The target was PTS sugar transporter subunit IIA from Lactobacillus crispatus.

Target sequence: MFDGKLIYLLKDKLTKEKVLDLMIDDLEKYHYVESDFRDNVYKREDLYSTAIGGGIAIPHPIKYAATQSKVSFARLNEPIKWDDKNMIKYVFLISVNKKDYPNIQELFTFLVDLQQNQQFRNLIDKCKTINETKDVLRTIIQSVGYEK

Starting binder sequence: MSEEMKKAKKFYREAARLLTERREEIEDPDKVGEELRELFEKIMKRVEEEFGKDPEAFDIAENHIKNYRLLVQ

The predicted pose of the binder on its target:
Amino acid sequence: MFDGKLIYLLKDKLTKEKVLDLMIDDLEKYHYVESDFRDNVYKREDLYSTAIGGGIAIPHPIKYAATQSKVSFARLNEPIKWDDKNMIKYVFLISVNKKDYPNIQELFTFLVDLQQNQQFRNLIDKCKTINETKDVLRTIIQSVGYEK
Amino acid sequence: MSEEMKKAKKFYREAARLLTERREEIEDPDKVGEELRELFEKIMKRVEEEFGKDPEAFDIAENHIKNYRLLVQ
């Protein structure tokens, strides 16, 4: 599920829109999403912010529009404003389709559980490379029993 | 993890399943918030009944279910 070319350790201070556009641009470049994916992500975010606490946001489209299911991950160097109430340091961009990832409920449940997981934040903040980040994400998913 | 926290986790996972199933029945995205609110309120009444005397368990279940509801909309 987590692909290293969709993992970002961002050092520049970026706006919410620049973070989303950077991550979506790569999904389009690699042909993992349909042409309406970007618009559907922004439509979903405009209805209700996807910030869930713990510095985590989970942007996703209002309608599933992926050709291959992926979860993109970004860690920001400094938290950024995501909405009126929330500062975000970790972004999980969801691009799945029900054909190859029918269990979206388990994915969302896992991600909501990370909100209160201090060990996740401690481990992920210490990562210096994409490979370390991918390994931490895989380890945390395996420790809670989610298959990815 | 305490026995009460295990019960809270089991409960909010079941609540997540119910919310997902209900969301999938709703064809009009503009109606999702209102129609999920009815199920959410029923779920929260049961959270109070099951965990109302355990502030930690109540808070864990409530926060998870609230966040999950927002995500499936």
């Amino acid at each position: 599920m987590f692909d290293g070319k969709l993992i970002y350790l961002l050092k520049d201070k970026l706006t919410k829109e620049k973070v989303l556009d950077l991550m979506i641009d790569d999904l389009e470049k690699y042909h993992y999403v349909e042409s309406d994916f970007r618009d559907n992500v922004y439509k979903r975010e405009d209805l209700y912010s996807t910030a869930i606490g713990g510095g985590i946001a989970i942007p996703h489209p209002i309608k599933y529009a992926a050709t291959q299911s992926k979860v993109s991950f970004a860690r920001l160097n400094e938290p950024i404003k995501w909405d009126d109430k929330n500062m975000i340091k970790y972004v999980f961009l969801i691009s799945v389709n029900k054909k190859d990832y029918p269990n979206i409920q388990e994915l969302f449940t896992f991600l909501v559980d990370l909100q209160q997981n201090q060990q996740f934040r401690n481990l992920i903040d210490k990562c210096k490379t994409i490979n370390e980040t991918k390994d931490v994400l895989r380890t945390i998913i395996q420790s809670v029993g989610y298959e990815k | 993890m305490s026995e009460e926290m295990k019960k809270a986790k089991k409960f909010y996972r079941e609540a997540a399943r119910l919310l997902t199933e209900r969301r999938e029945e709703i064809e009009d995205p503009d109606k999702v918030g209102e129609e999920l609110r009815e199920l959410f309120e029923k779920i929260m009444k049961r959270v109070e009944e099951e965990f109302g005397k355990d502030p930690e368990a109540f808070d864990i279940a409530e926060n998870h279910i609230k966040n999950y509801r927002l995500l499936v909309q």

Nothing was measured; all structures and effects on binding were computed predictions.

## Trial 1

Predicted affinity for binder mutations arginine 13 to methionine and leucine 71 to serine: compromised. In the parent, Arg13 lay against target Tyr146, and Leu71 against target Ile58, Phe108 and Val112. The variant could not be placed reliably. Small, polar serine probably suited that hydrophobic patch poorly, though neither mutation was tested alone.

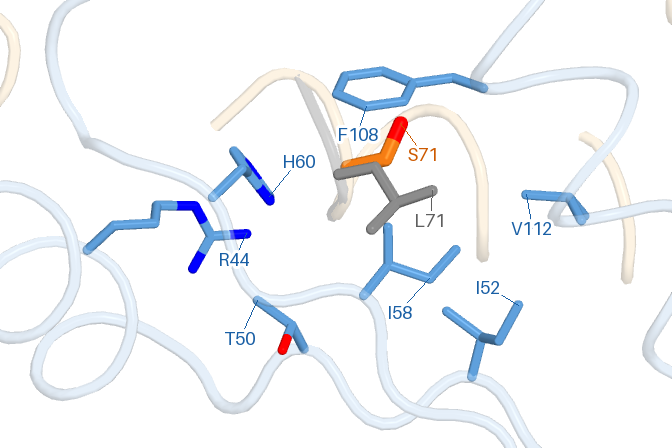
Leucine 71 to serine, overlaid on the parent's pose, with the old side chain gray, the new orange, and target residues including Ile58, Phe108 and Val112 blue. The close-ups each come from a single predicted structure, whose polar contacts are dashed; only those that persist from model to model count as bonds in the text.

## Trial 2

Tyrosine 68 to serine: modelled binding deteriorated versus the parent. The binder's ring had rested on target Phe108, and without it no dependable pose emerged, suggesting that the aromatic packing mattered.

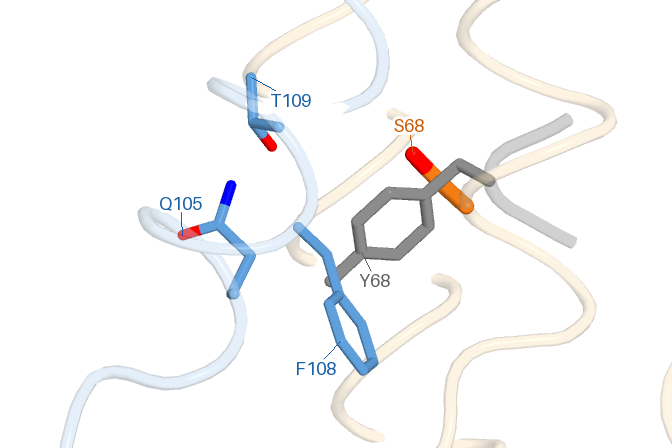
Tyrosine 68 to serine, overlaid on the parent's pose beside target Gln105, Phe108 and Thr109.

## Trial 3

The glutamate 24 to phenylalanine variant showed a predicted gain in affinity and became the parent. A salt bridge to target Lys98 gave way to packing against target Tyr64, Lys98, Tyr101 and Ile104. This largely hydrophobic site apparently rewarded a ring more than a charge. Binder Arg17 and Glu21 also gained contacts with target Gln105 and Tyr101, respectively.

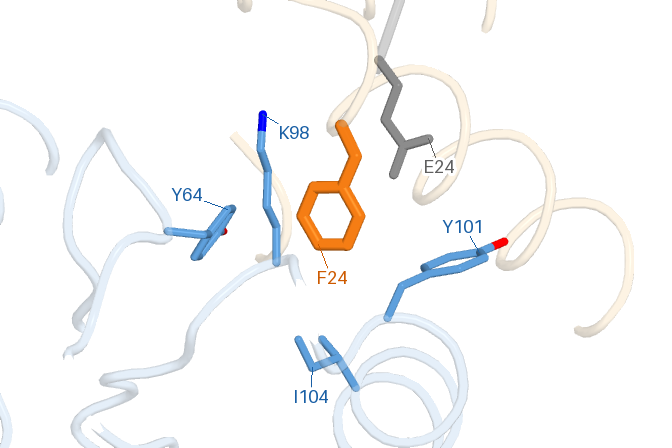
Glutamate 24 to phenylalanine among target Tyr64, Lys98, Tyr101 and Ile104.

## Trial 4

Upon mutating arginine 17 to glutamate, phenylalanine 24 to tyrosine and glutamine 73 to isoleucine, the complex was predicted to form less readily. The parent's Gln73 backbone had hydrogen-bonded to target Arg44 and His60. The variant's placement was uncertain; burying a hydroxyl at position 24 may have been costly, but no cause was isolated.

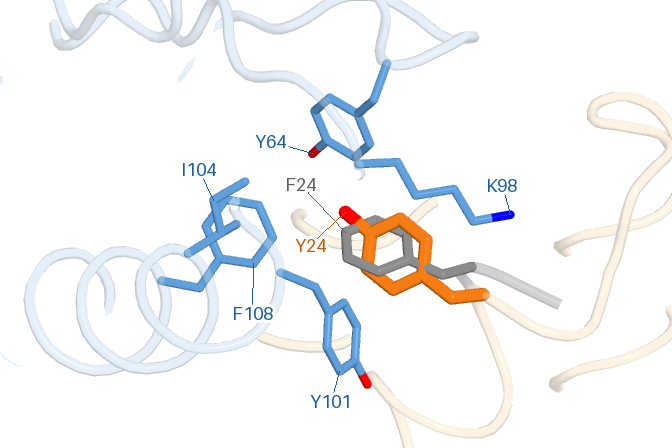
Phenylalanine 24 to tyrosine near target Tyr64, Tyr101 and Ile104.

## Trial 5

Predicted affinity for arginine 17 to glutamate, glutamate 21 to lysine and asparagine 67 to alanine: improved. All three were carried forward. Binder Glu17 still met target Gln105, while Lys21 lost its predecessor's hold on target Tyr101. Binder Ala67 kept the packing against target Ile52 and Val112. A methyl group plausibly suited those nonpolar neighbours better than an amide, but the credit could not be divided.

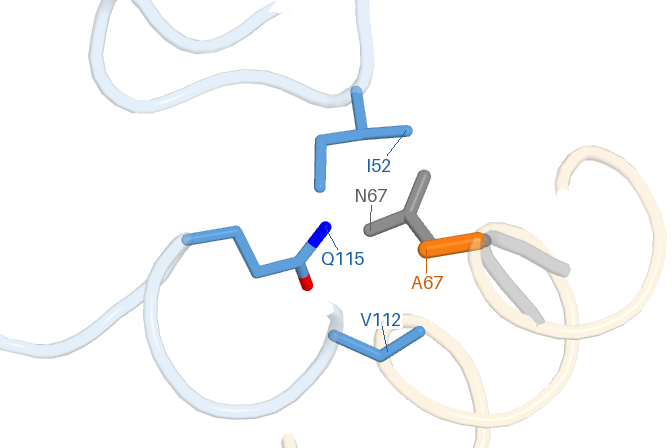
Asparagine 67 to alanine beside target Ile52, Val112 and Gln115.

## Trial 6

Leucine 70 to asparagine: computed binding held about steady, and the parent was retained. Asparagine preserved the backbone hydrogen bonds to target Arg44 and His60, added bonds to target Arg44 and the Ser49 backbone, and lay against target Tyr48 and Ile52. Removing water from the amide may have offset these gains.

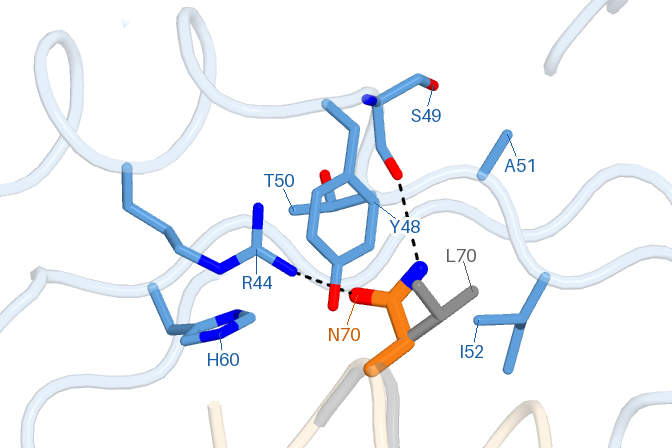
Leucine 70 to asparagine near target Arg44, Tyr48 and Ser49.

## Trial 7

The glutamine 73 to alanine variant showed a predicted loss in affinity. The binder's last residue lost its backbone hydrogen bonds to target Arg44 and His60, and binder Tyr12 and His64 lost contacts with target Asp113. A longer side chain may have helped position the terminus.

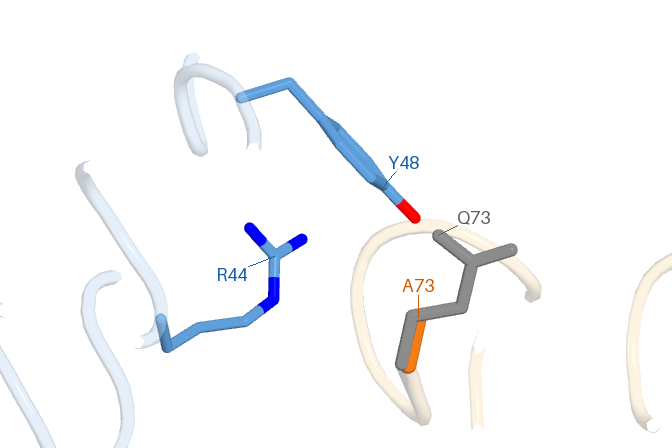
Glutamine 73 to alanine beside target Arg44 and Tyr48.

## Trial 8

Upon mutating glutamine 73 to leucine, the complex was predicted to form about as readily, so the parent stayed. Leucine kept the terminal backbone bonds and leaned on target Tyr48, although binder Tyr12 lost its bond to target Asp113. The glutamine amide itself seemed dispensable.

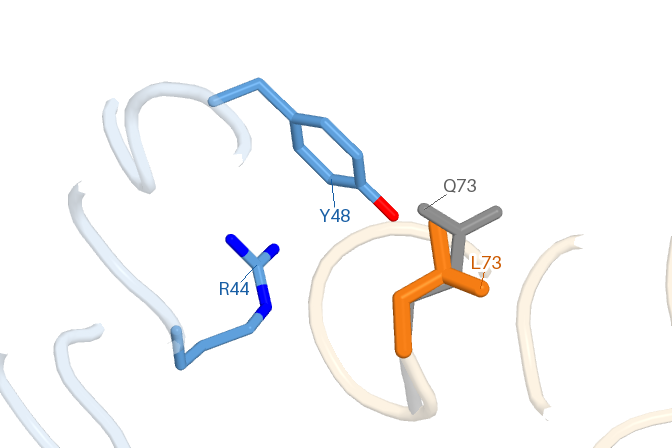
Glutamine 73 to leucine beside target Arg44 and Tyr48.

## Trial 9

Predicted affinity for arginine 13 to lysine with leucine 70 to asparagine: essentially unaltered. Neither was kept. Binder Asn70 repeated its earlier contacts, while Lys13 gave up arginine's salt bridge to target Asp113 and only grazed the surface. Either that bridge mattered little or the mutations offset each other.

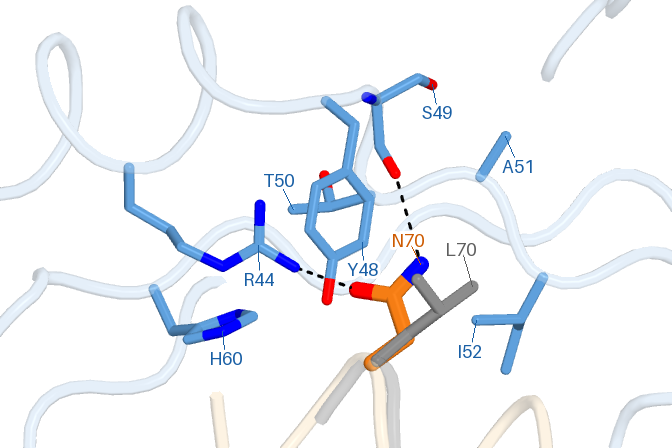
Leucine 70 to asparagine near target Arg44, Ser49 and His60.

## Trial 10

Phenylalanine 24 to valine: modelled binding deteriorated sharply versus the parent. No trustworthy pose remained. Valine was probably too short to span target Tyr64, Lys98 and Tyr101 as the ring had, implying that hydrophobicity alone was insufficient.

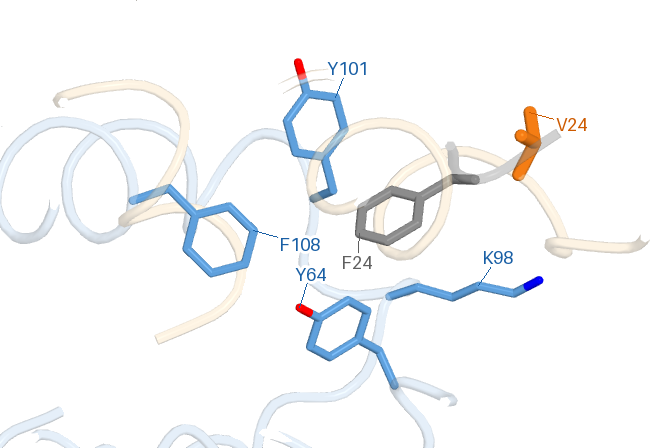
Phenylalanine 24 to valine, overlaid on the parent's pose among target Tyr64, Lys98 and Tyr101.

## Trial 11

The arginine 13 to glutamate variant showed a computed loss in affinity. The salt bridge to target Asp113 disappeared, as did those from binder Lys9 and Asp30 to target Glu147 and Lys43. Since lysine had been tolerated without the bridge, albeit alongside Asn70, repulsion from this acidic patch seemed the likelier cause.

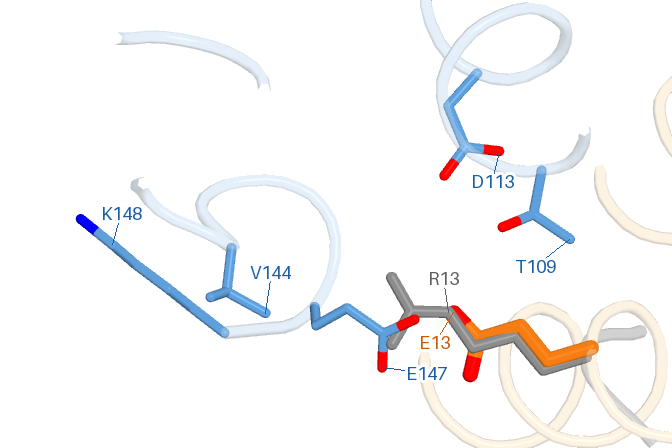
Arginine 13 to glutamate near target Thr109, Asp113 and Glu147.

## Trial 12

Upon mutating alanine 16 to leucine, proline 29 to tyrosine and isoleucine 60 to histidine, the complex was predicted to form far less readily. Binder Pro29 had rested on target Ile62, while binder Ala16 and Ile60 had skimmed target Gln105 and Gln116. Added bulk may have disturbed the fit, but without a reliable pose the cause stayed open.

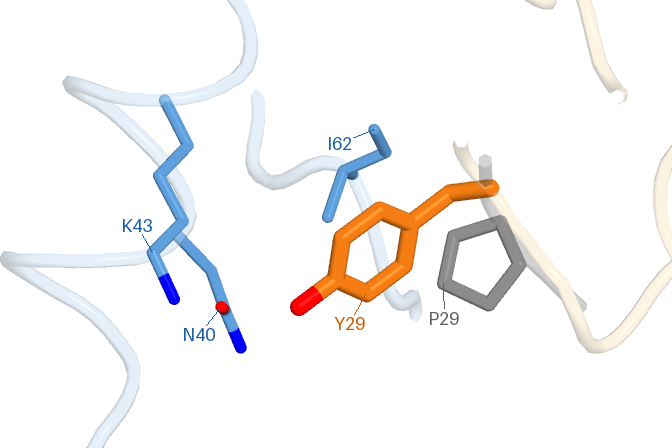
Proline 29 to tyrosine near target Asn40, Lys43 and Ile62.

## Trial 13

Predicted affinity for isoleucine 60 to phenylalanine with leucine 71 to isoleucine: improved. Both entered the parent. Binder Phe60 still only brushed target Gln116. Ile71 retained leucine's packing against target Ile58, Ile94 and Phe108 and also reached target Leu111. Its different branching may have filled the pocket better, though this trial did not separate the mutations.

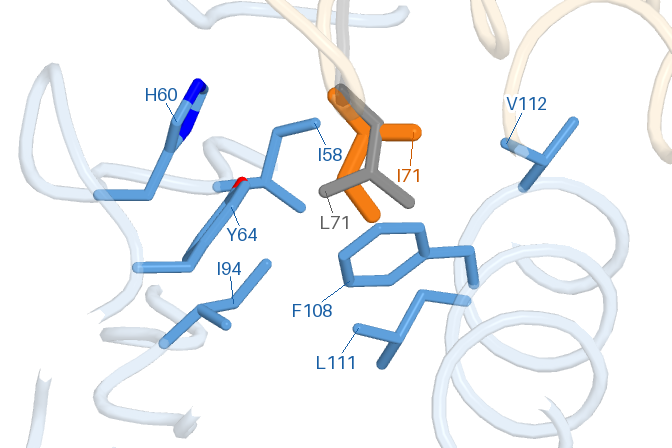
Leucine 71 to isoleucine among target Ile58, Ile94, Phe108 and Leu111.

## Trial 14

Tyrosine 68 to phenylalanine: predicted binding deteriorated versus the parent. Both rings lay against target Phe108, Thr109 and Val112, so the contacts did not explain the hydroxyl's advantage.

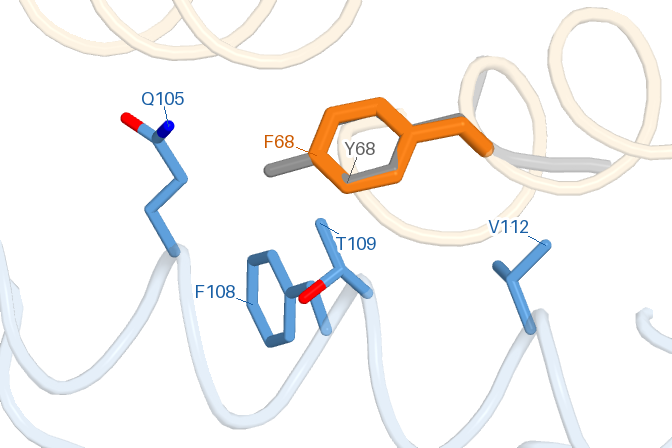
Tyrosine 68 to phenylalanine beside target Phe108, Thr109 and Val112.

## Trial 15

The variant combining arginine 23 to glutamate and valine 72 to tryptophan showed a large predicted loss in affinity. Binder Arg23 had hydrogen-bonded to the backbone of target Ile62, and Val72 had touched target Phe108. No convincing pose was found. Glutamate's inability to donate that bond, tryptophan's bulk, or both may have been responsible.

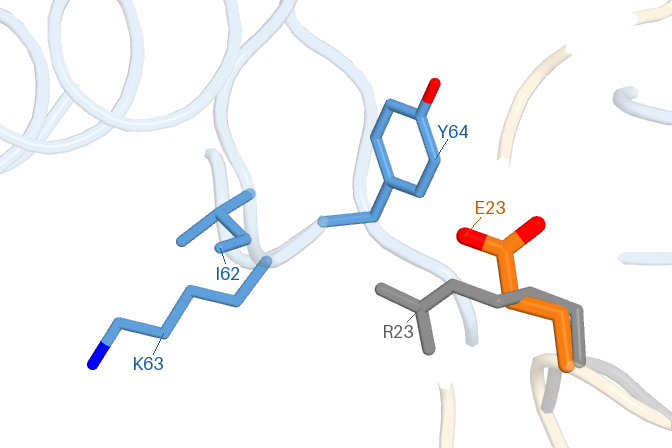
Arginine 23 to glutamate, overlaid on the parent's pose near target Ile62, Lys63 and Tyr64.

## Trial 16

Upon mutating threonine 20 to valine, alanine 67 to tyrosine and leucine 70 to arginine, the complex was expected to form much less readily. Binder position 20 shifted from target Tyr101 to Gln105. Tyr67 bonded to the backbone of target Ile52, but position 70 lost target His60 and Ile52, and binder His64 lost target Val112 and Asp113. The larger side chains may have displaced the binder's third helix.

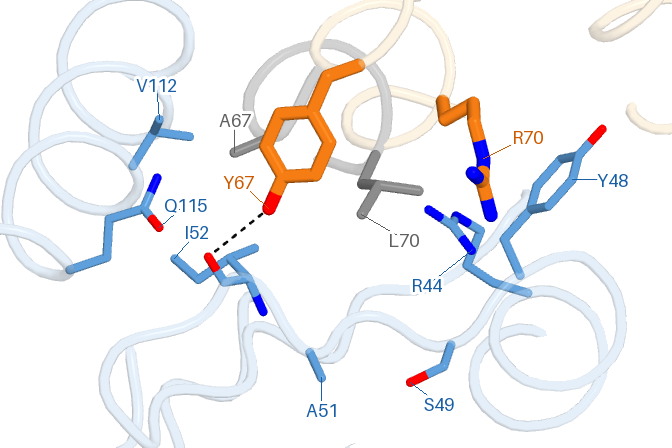
Leucine 70 to arginine and alanine 67 to tyrosine near target Arg44, Tyr48 and Ile52.

## Trial 17

Predicted affinity for glutamate 17 to lysine, arginine 23 to valine and lysine 31 to glutamate: compromised. Binder position 17 stayed against target Gln105, and position 31 made no lasting contact either way. Val23 lost the bond to target Ile62, a plausible but unisolated cause.

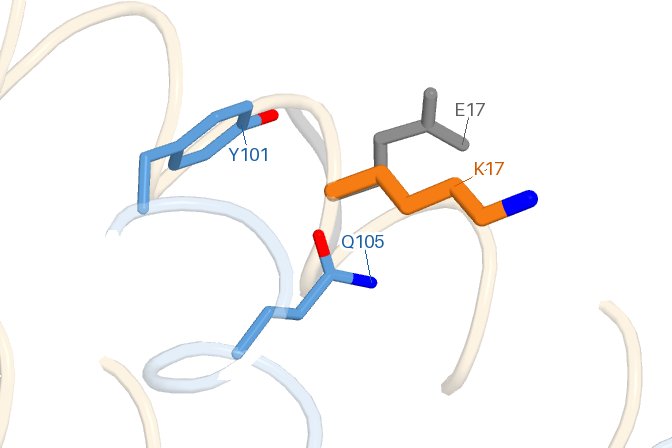
Glutamate 17 to lysine beside target Tyr101 and Gln105.

## Trial 18

Leucine 70 to asparagine: modelled binding improved over the parent, and the mutation was kept. Its side chain again bonded to target Arg44 and the Ser49 backbone, and now also reached target Ile58. The parent had acquired Phe60 and Ile71 since the neutral result of trial 6, which perhaps let the amide sit more snugly.

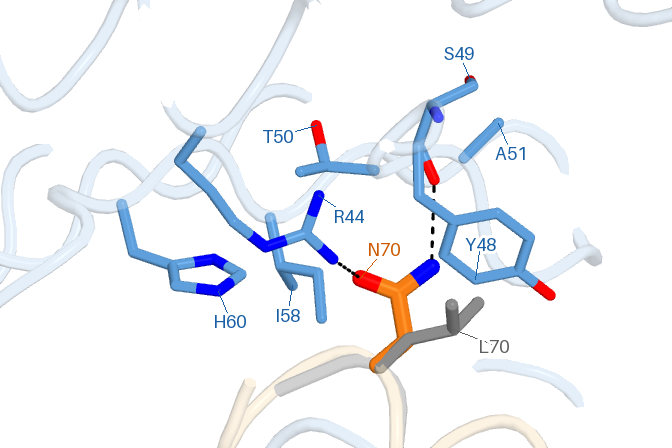
Leucine 70 to asparagine among target Arg44, Ser49 and Ile58.

## Trial 19

The isoleucine 71 to leucine variant showed a predicted loss in affinity and was dropped. Leucine touched the same hydrophobic target residues, including Leu111, but binder Asn70 lost target Ile58. Isoleucine's advantage may therefore have lain in how it seated its neighbour.

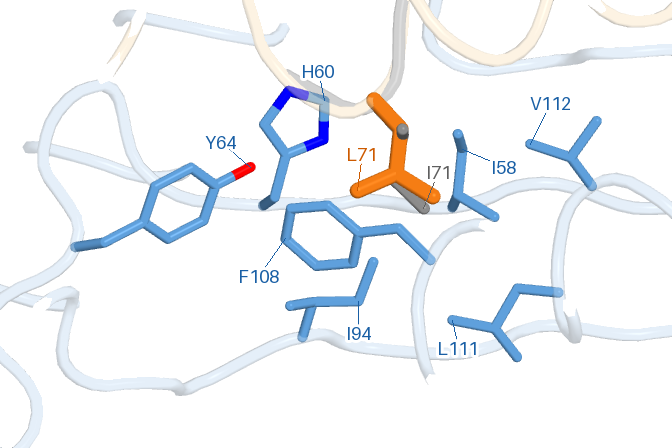
Isoleucine 71 to leucine among target Ile58, Ile94, Phe108 and Leu111.

## Final design

The best design came from trial 18 and was predicted to bind far better than the start, with a confidently modelled interface. Its new residues were Glu17, Lys21, Phe24, Phe60, Ala67, Asn70 and Ile71.

Final binder sequence: MSEEMKKAKKFYREAAELLTKRRFEIEDPDKVGEELRELFEKIMKRVEEEFGKDPEAFDFAENHIKAYRNIVQ

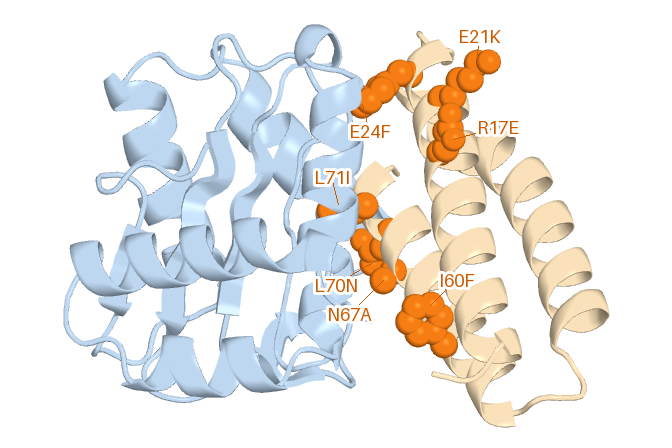
The final complex, with the target pale blue, the binder pale orange and side chains differing from the start as orange spheres.

The predictions favored two hydrophobic anchors on the binder: phenylalanine at 24, against target Tyr64, Lys98, Tyr101 and Ile104, and isoleucine at 71, among target Ile58, Ile94, Phe108 and Leu111. They preferred tyrosine at 68 over target Phe108 and, with Phe60 and Ile71 present, asparagine at 70 bonding to target Arg44 and Ser49. Glutamine or leucine served at 73. Less direct evidence supported a positive residue at binder position 13, arginine at 23, and compact side chains at 67 and 72.

The predictions disfavored shrinking binder positions 24, 68 or 73, removing the Tyr68 hydroxyl, and placing an acid at 13 near target Asp113. Bulky replacements at binder positions 16, 29, 67, 70 and 72 accompanied large predicted losses, although each was tried only alongside other mutations.